# Nanobody substitutions against a DUF4313 domain-containing protein

The target is a bacterial DUF4313 domain-containing protein.

Target sequence: MKTYDFKGTEVSLNFTSYRNNGALAVEMNTVPDDDSYAVITVNLNSPLQNDTMAFVDENNLPGIGAWLKKHRIAKPLGFIQRSGFCSYELYSFLRHE

Starting nanobody, numbered sequentially along the chain: QVQLVESGGGLVQPGGRLRLSCAASGFTFSTRLMQWYRQSPGTERELVAAIYVLSGKTDYGDSVKGRFTISRDNAKTTVYLEMNSLKPEDTATYYCSATRLDDQYWGRGTQVTVSS

The two are predicted to dock like this:
């Protein structure tokens, strides 16, 4: 199990999917307790080109985009979508090979 | 099990104030967003205010910006809506909502009536 440091907390990532449309969901869990800490992604219910793409919740997790890039977990795609009061950027999530 | 219970509604004169509370149980840090909505007779449900659970970021609808304040008690899973300078147009049933992953949870609502 690969672990990371997020703002001083040791975390792991759970790659799963949203129940309603199968879109990529990425949950951040604490280590070693495996308690849900946060959900990195946001389901905007927009059709996406593939299952590696997801909008990222910078509004709830300031700095998450830079963190994802630093750890080579995801890359920003530059596409932004508004939902509710906020805007969200689309990322492509990278599986290590 | 997630449960939301609103309180603090009532009858108030124009220009008055009220504080609504939403007591939540069964929530964790994985809940990303808590919101207040309102609905007046003959209208669609309107998003009034939102608070992001981890960042504390807040947002408001244009009709209430500057008059309403959403906040959260970090020691308890309680969300508040402080409503100042109330107008007859604010008369509505106010609902608390919480979002976790796909699931959106709703309270039963509390009535706010602003009348002379």
């Amino acid at each position: 199990m690969k672990t990371y440091d997020f703002k001083g907390t040791e975390v792991s990532l759970n790659f799963t999917s949203y129940r309603n449309n199968g879109a990529l969901a990425v949950e951040m869990n604490t280590v070693p307790d495996d308690d849900s800490y946060a959900v990195i992604t946001v389901n905007l219910n927009s059709p996406l080109q593939n299952d590696t793409m997801a909008f990222v919740d910078e509004n709830n997790l300031p700095g998450i985009g830079a963190w994802l890039k630093k750890h080579r977990i995801a890359k920003p795609l530059g596409f932004i979508q508004r939902s509710g009061f906020c805007s969200y950027e689309l990322y492509s999530f990278l599986r290590h090979e | 099990q997630v449960q939301l219970v609103e309180s603090g509604g009532g009858l108030v004169q124009p220009g008055g104030r009220l504080r609504l509370s939403c007591a939540a149980s069964g929530f964790t840090f994985s809940t990303r967003l808590m919101q207040w909505y309102r609905q007046s007779p003959g209208t669609e449900r309107e998003l009034v205010a939102a608070i992001y659970v981890l960042s504390g970021k807040t947002d408001y609808g244009d009709s209430v910006k500057g008059r309403f304040t959403i906040s959260r008690d970090n020691a308890k899973t309680t969300v508040y809506l402080e409503m100042n300078s109330l107008k007859p147009e604010d008369t509505a049933t106010y609902y608390c909502s919480a979002t976790r992953l796909d699931d959106q949870y709703w309270g039963r609502g509390t009535q706010v009536t602003v009348s002379s």

All structures and binding effects here are computed; none are measured.

## Y52->I

The binder's Y52, in CDR2, rests against target N59, N60 and C86 and hydrogen-bonds to target Y88. Say whether Y52->I raises binding.

Prediction: It doesn't; it lowers it sharply. No reliable binding pose emerges. A short, branched side chain probably cannot cover the surface that the flat ring does. The starting design remains the parent, on which each new design is built.

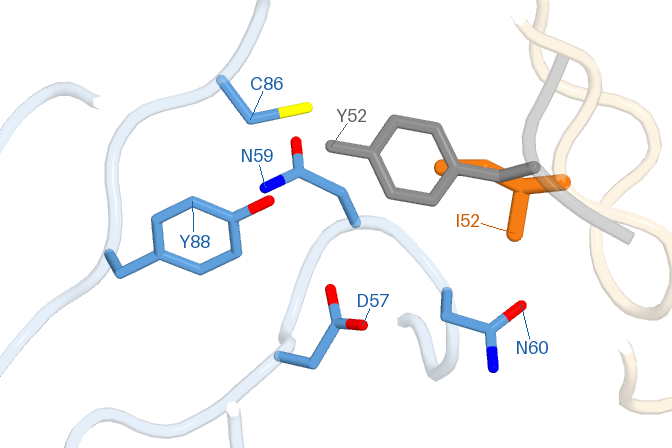
Y52->I beside target D57, N59, N60, C86 and Y88, with the old side chain gray, the new one orange and target residues blue. Only one of the repeated predictions is pictured each time, with dashes for its possible hydrogen bonds; the discussion ignores those that don't recur across predictions.

## F29->V/K57->N/D102->S

In the binder, F29 (CDR1) grazes target S36, and K57 (CDR2) hydrogen-bonds to target N59. D102 (CDR3) lies against target Y18 and R19, with hydrogen bonds to the R19 backbone and N43. Does the F29->V/K57->N/D102->S variant lose affinity?

Prediction: No, affinity is about preserved. V29 settles against target S36, N57 bonds to the target's N59 backbone, and S102 touches target Y18 and N43 and bonds to N20. Gains and losses may cancel, but the three effects cannot be separated. The parent stays.

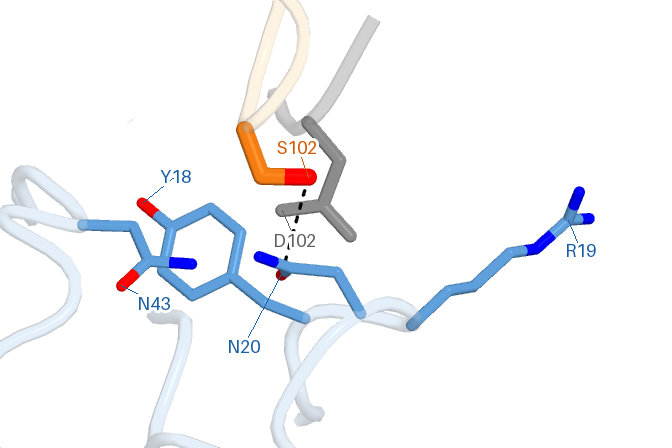
D102->S with target Y18, R19, N20 and N43.

## T31->H

The binder's T31, in CDR1, has no consistent contact with the target. True or false: with T31->H, the binder no longer binds as well as the parent.

Prediction: True, it binds less well. H31 only brushes target N60, which does not explain the loss. The threonine is kept.

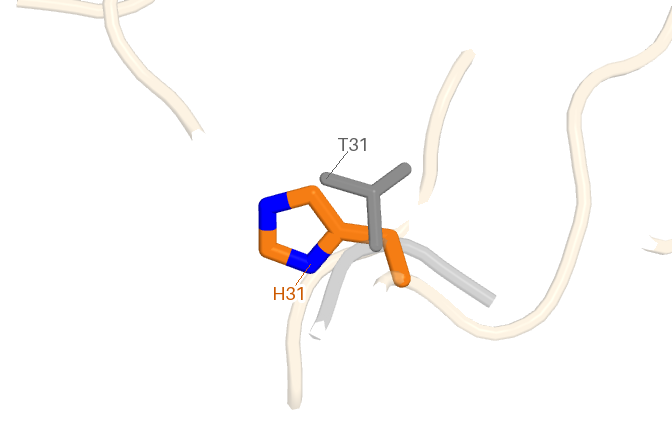
T31->H, with no target residue near enough to be drawn.

## F29->S/Y52->Q/D59->I

The binder's F29 grazes target S36, its Y52 meets target N59, N60, C86 and Y88, and its D59, in CDR2, leans on target F85. Say whether F29->S/Y52->Q/D59->I raises binding.

Prediction: It doesn't; binding falls steeply. The complex cannot be modelled with confidence. Losing the ring at 52 is a plausible cause, given Y52->I, but either of the other substitutions could contribute. None is kept.

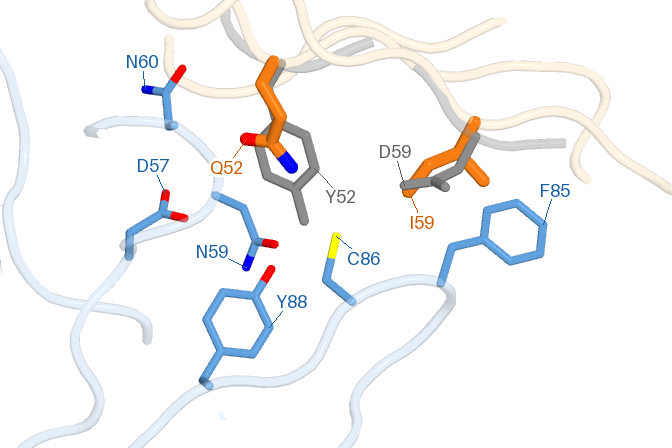
Y52->Q and D59->I with target D57, N59, N60, F85, C86 and Y88.

## S55->N

The binder's S55, in CDR2, makes backbone-mediated hydrogen bonds with target N59 and N60 and nestles against N60 and P62. Does the S55->N variant lose affinity?

Prediction: Yes, a great deal is lost. No dependable pose is found. Asparagine is also polar, but its extra bulk probably keeps the two backbones from approaching closely. The serine stays.

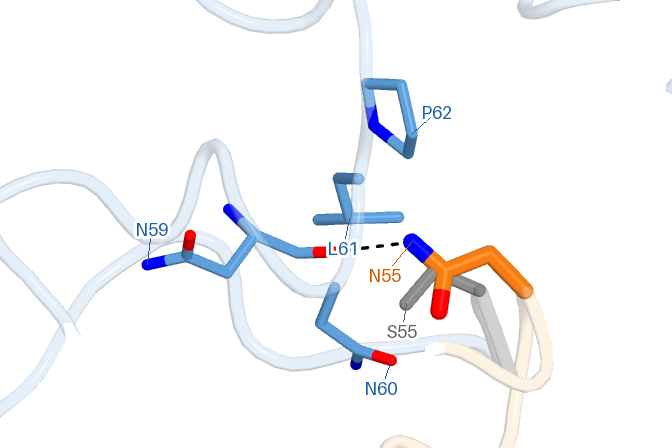
S55->N with target N59, N60, L61 and P62.

## D59->G

The binder's D59 holds a carboxylate against the ring of target F85. True or false: with D59->G, the binder no longer binds as well as the parent.

Prediction: False; it binds better now. G59 hardly reaches target F85, while binder F29 gains contact with target Y37 and binder K57 with target C86. Removing a charged side chain from beside a nonpolar ring may let the binder seat more comfortably. This design becomes the parent.

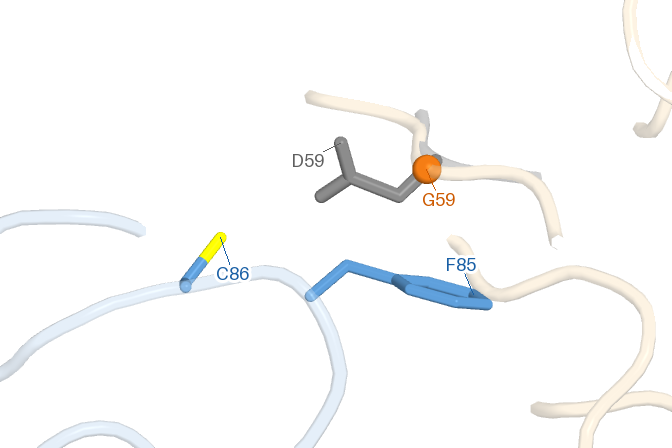
D59->G with target F85 and C86.

## Y52->W

The binder's Y52 still covers target N59, N60 and C86 and hydrogen-bonds to target Y88. Say whether Y52->W raises binding.

Prediction: It doesn't; it lowers it. W52 covers the same three residues but lacks the bond to Y88, and the contacts just gained by binder F29 and K57 disappear. An aromatic ring seems enough to preserve the pose, though the larger one may fit less well in this parent. The substitution is set aside.

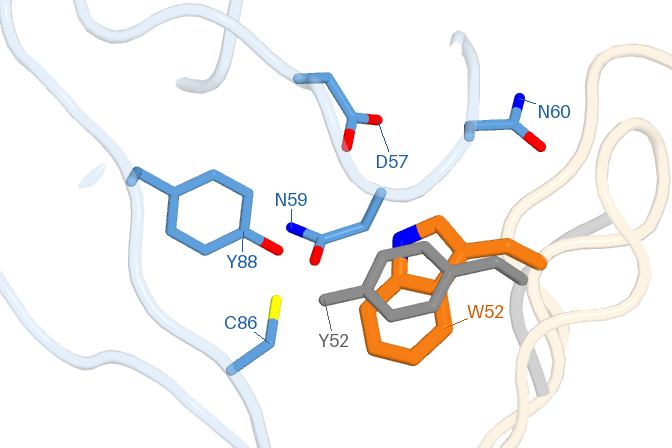
Y52->W with target D57, N59, N60, C86 and Y88.

## S55->V

The binder's S55 sits against target N60 and P62, hydrogen-bonded to N59 and N60. Does the S55->V variant lose affinity?

Prediction: Yes, and the loss is large. The model yields no trustworthy pose. Polar asparagine and nonpolar valine fare alike, which suggests that this spot needs serine's small size, and perhaps its hydroxyl. The parent is unchanged.

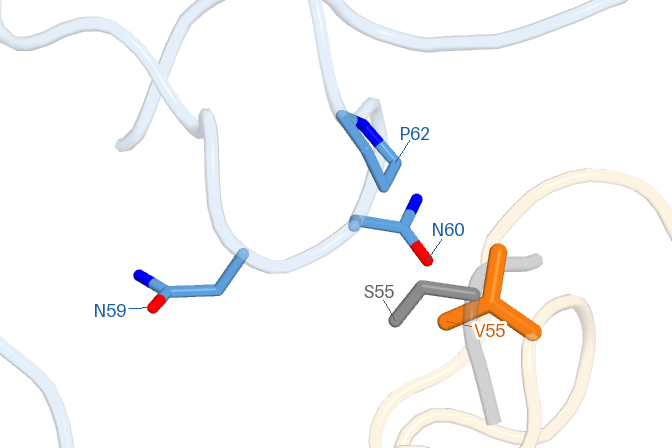
S55->V with target N59, N60 and P62.

## L101->E

The binder's L101, in CDR3, lies on target Y18 and V39. True or false: with L101->E, the binder no longer binds as well as the parent.

Prediction: False; it binds about as well. E101 gives up those contacts and brings its negative charge near target E27. Both changes look unfavorable, so the contacts do not account for the tolerance. Leucine stays in the parent.

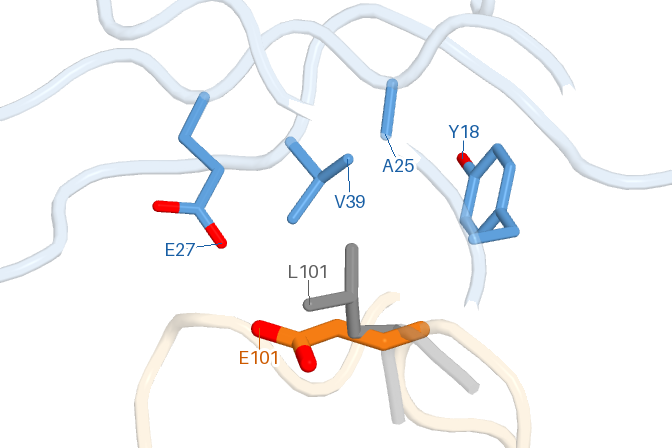
L101->E with target Y18, A25, E27 and V39.

## D102->T

The binder's D102 touches target Y18 and R19 and hydrogen-bonds to the R19 backbone. Say whether D102->T raises binding.

Prediction: It doesn't; binding drops. T102 keeps only the Y18 contact, although binder L47 now reaches target G84. The earlier serine also let go of target R19 but found other polar partners, in a design with two further substitutions. Threonine finds none, which may explain the difference. Aspartate is retained.

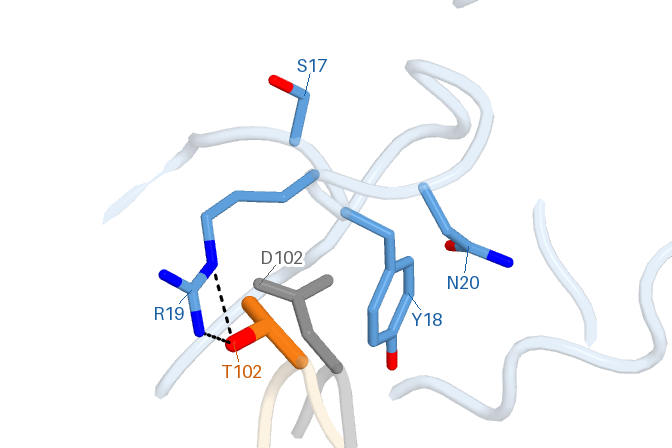
D102->T with target S17, Y18, R19 and N20.

## L101->H

The binder's L101 offers a nonpolar surface to target Y18 and V39. Does the L101->H variant lose affinity?

Prediction: No, affinity is roughly preserved. H101 touches only V39, and binder D102 loses its bond to the target's R19 backbone. That bond appears dispensable here, and position 101 seems to accept varied chemistry. The parent stands.

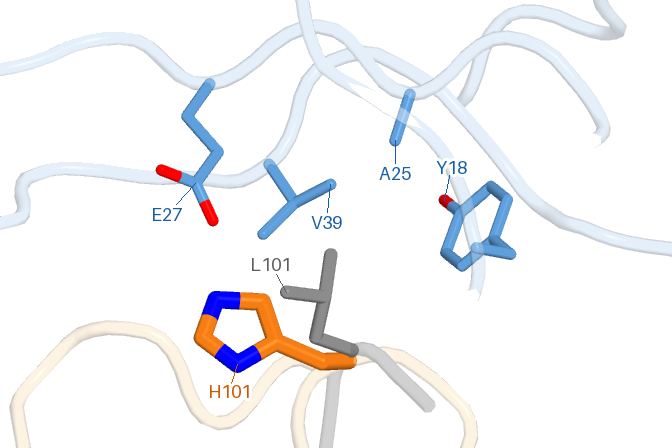
L101->H with target Y18, A25, E27 and V39.

## S30->N

The binder's S30, in CDR1, just brushes target S36 and V39. True or false: with S30->N, the binder no longer binds as well as the parent.

Prediction: False; there is little difference. N30 hydrogen-bonds to target S36, while binder F29 loses contact with target Y37. The two may offset each other, and a bond that merely replaces one to water often adds little. The substitution is not carried forward.

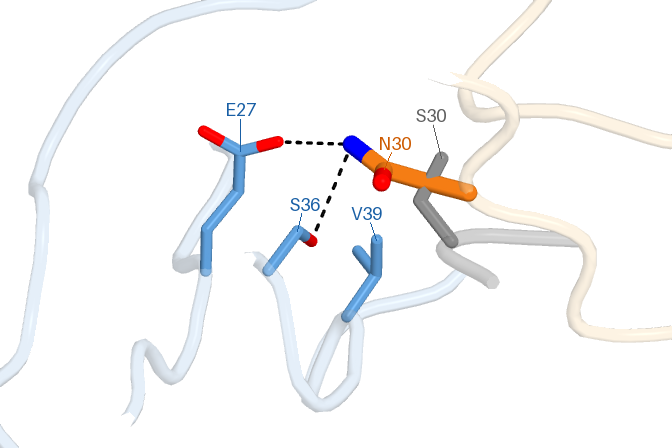
S30->N with target E27, S36 and V39.

## Y52->W/L54->V/L101->M

The binder's Y52 meets target N59, N60, C86 and Y88. Its L54, in CDR2, contacts target A38, N60 and L61, with a backbone hydrogen bond to N60. Its L101 rests on target Y18 and V39. Say whether Y52->W/L54->V/L101->M raises binding.

Prediction: It does. W52 again lacks the bond to target Y88, V54 loses only target A38, and M101 adds target A25 to leucine's contacts. Binder R32 and R100 form salt bridges with target D57 and E27, respectively, while binder F29 and K57 lose some contacts.

Since Y52->W alone is predicted to weaken binding, the gain probably depends on one or both of its companions. The smaller valine might leave room for tryptophan, or the flexible methionine might fill its nonpolar patch better, but neither is tested alone. All three enter the new parent.

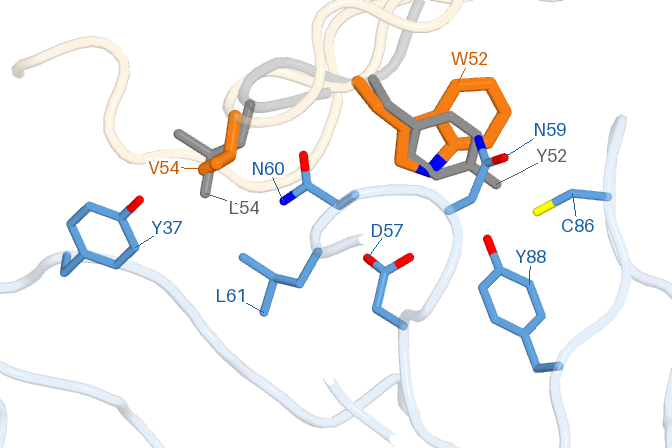
Y52->W and L54->V with target Y37, D57, N59, N60, L61, C86 and Y88.

## W52->I

The binder's W52 spreads over target N59, N60 and C86. Does the W52->I variant lose affinity?

Prediction: Yes, the loss is severe. Once more, isoleucine leaves no credible pose. Seeing this in two different parents suggests that the site needs a broad aromatic face, and that being hydrophobic is not enough. Tryptophan stays.

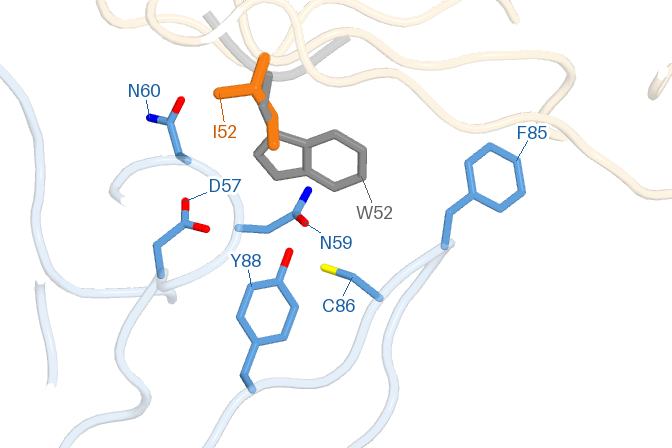
W52->I, laid onto the parent's pose, with target D57, N59, N60, F85, C86 and Y88.

## G59->P

The binder's G59 makes only glancing contact with target F85. True or false: with G59->P, the binder no longer binds as well as the parent.

Prediction: True, it binds far less well. P59 does press on target F85, and binder W52 reaches target D57. However, binder R32 loses its packing with target D57 and its hydrogen bond to Y88, and binder M101 leaves target A25. Proline may shift the binder through its bulk or distort the local backbone. Glycine is kept.

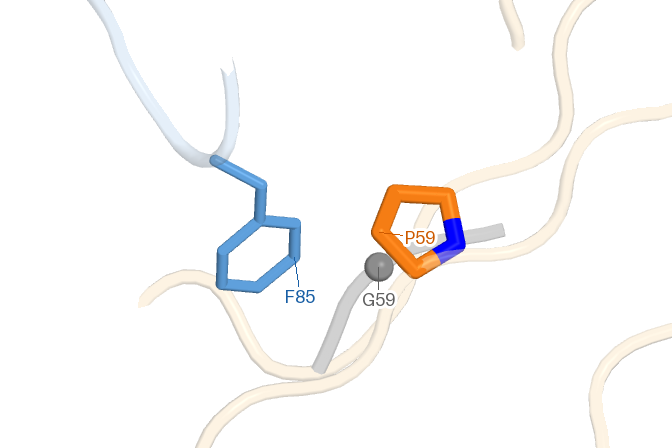
G59->P with target F85.

## G59->L

The binder's G59 has no side chain to offer nearby target F85. Say whether G59->L raises binding.

Prediction: It doesn't; it lowers it greatly. L59 contacts target F85, and binder K57 regains its bond to target N59. But binder A50 loses F85, and binder R32 loses both its salt bridge to target D57 and its bond to Y88. Aspartate, proline and leucine all touch F85 more than glycine does and are all predicted to bind worse, so the ring probably needs room. The parent stays.

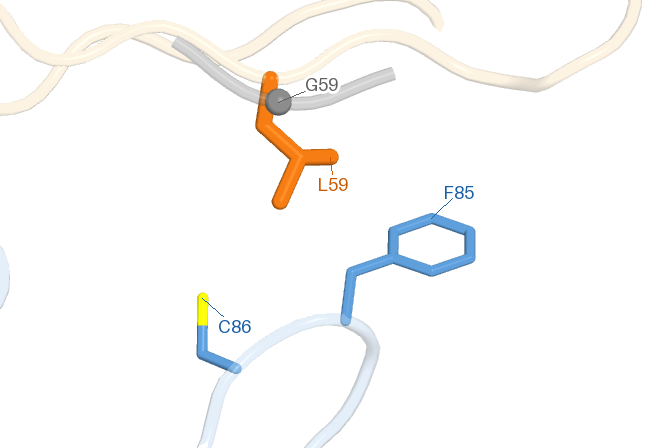
G59->L with target F85 and C86.

## V53->P

The binder's V53, in CDR2, makes a backbone hydrogen bond to target N60. Does the V53->P variant lose affinity?

Prediction: No, it gains affinity. P53 trades the bond for packing against target N60, and binder R100 reaches target V39, while binder R32 lets go of target V42 and D57. These exchanges do not clearly explain the gain; proline may stiffen the loop in a shape that suits the target. The substitution is kept.

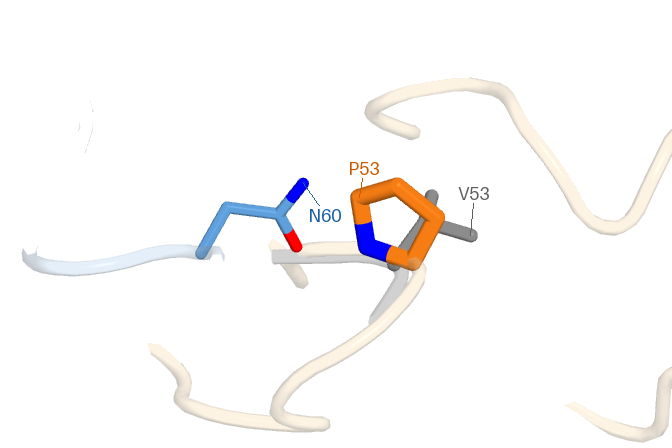
V53->P with target N60.

## The final design

The best design overall carries Y52->W/V53->P/L54->V/D59->G/L101->M. Its interface is modelled with confidence, and it is predicted to bind far better than the starting nanobody.

Final sequence: QVQLVESGGGLVQPGGRLRLSCAASGFTFSTRLMQWYRQSPGTERELVAAIWPVSGKTGYGDSVKGRFTISRDNAKTTVYLEMNSLKPEDTATYYCSATRMDDQYWGRGTQVTVSS

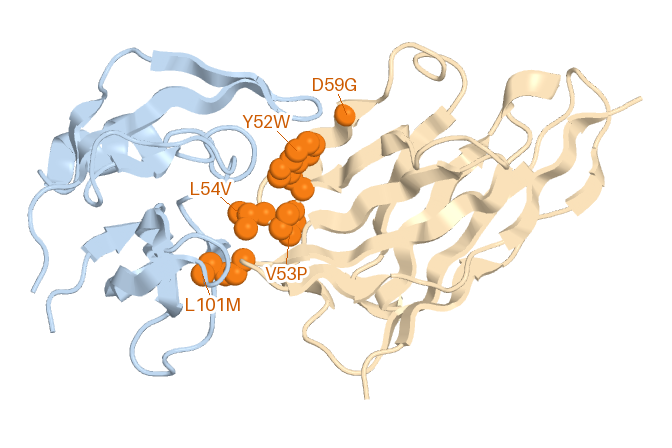
The final complex, with the target pale blue, the binder pale orange and the side chains that differ from the start as orange spheres.

## What this target wants from a binder

The predictions favor a close fit between the binder's CDR2 and the target loop from N59 to P62. Binder position 52 needs an aromatic ring over target N59, N60 and C86: tyrosine, or tryptophan together with V54 and M101. Position 55 favors serine, whose small size likely permits the backbone hydrogen bonds. Between them, P53 and V54 supply compact nonpolar contacts with target N60.

Beside target F85, the predictions favor glycine at binder position 59, leaving binder L47 and A50 to contact the ring.

CDR3 provides a second patch. Binder R100 and D103 pair with the opposite charges of target E27 and R19, though neither position is varied here. Aspartate suits binder position 102, against target Y18 and R19. Position 101 is tolerant, with methionine reaching target Y18, A25 and V39.

The predictions argue against nonaromatic residues at binder position 52, larger side chains at 55, added bulk at 59, histidine at 31 and threonine at 102. Nor do they reward contacts for their own sake: the substitutions that press on target F85 accompany large predicted losses.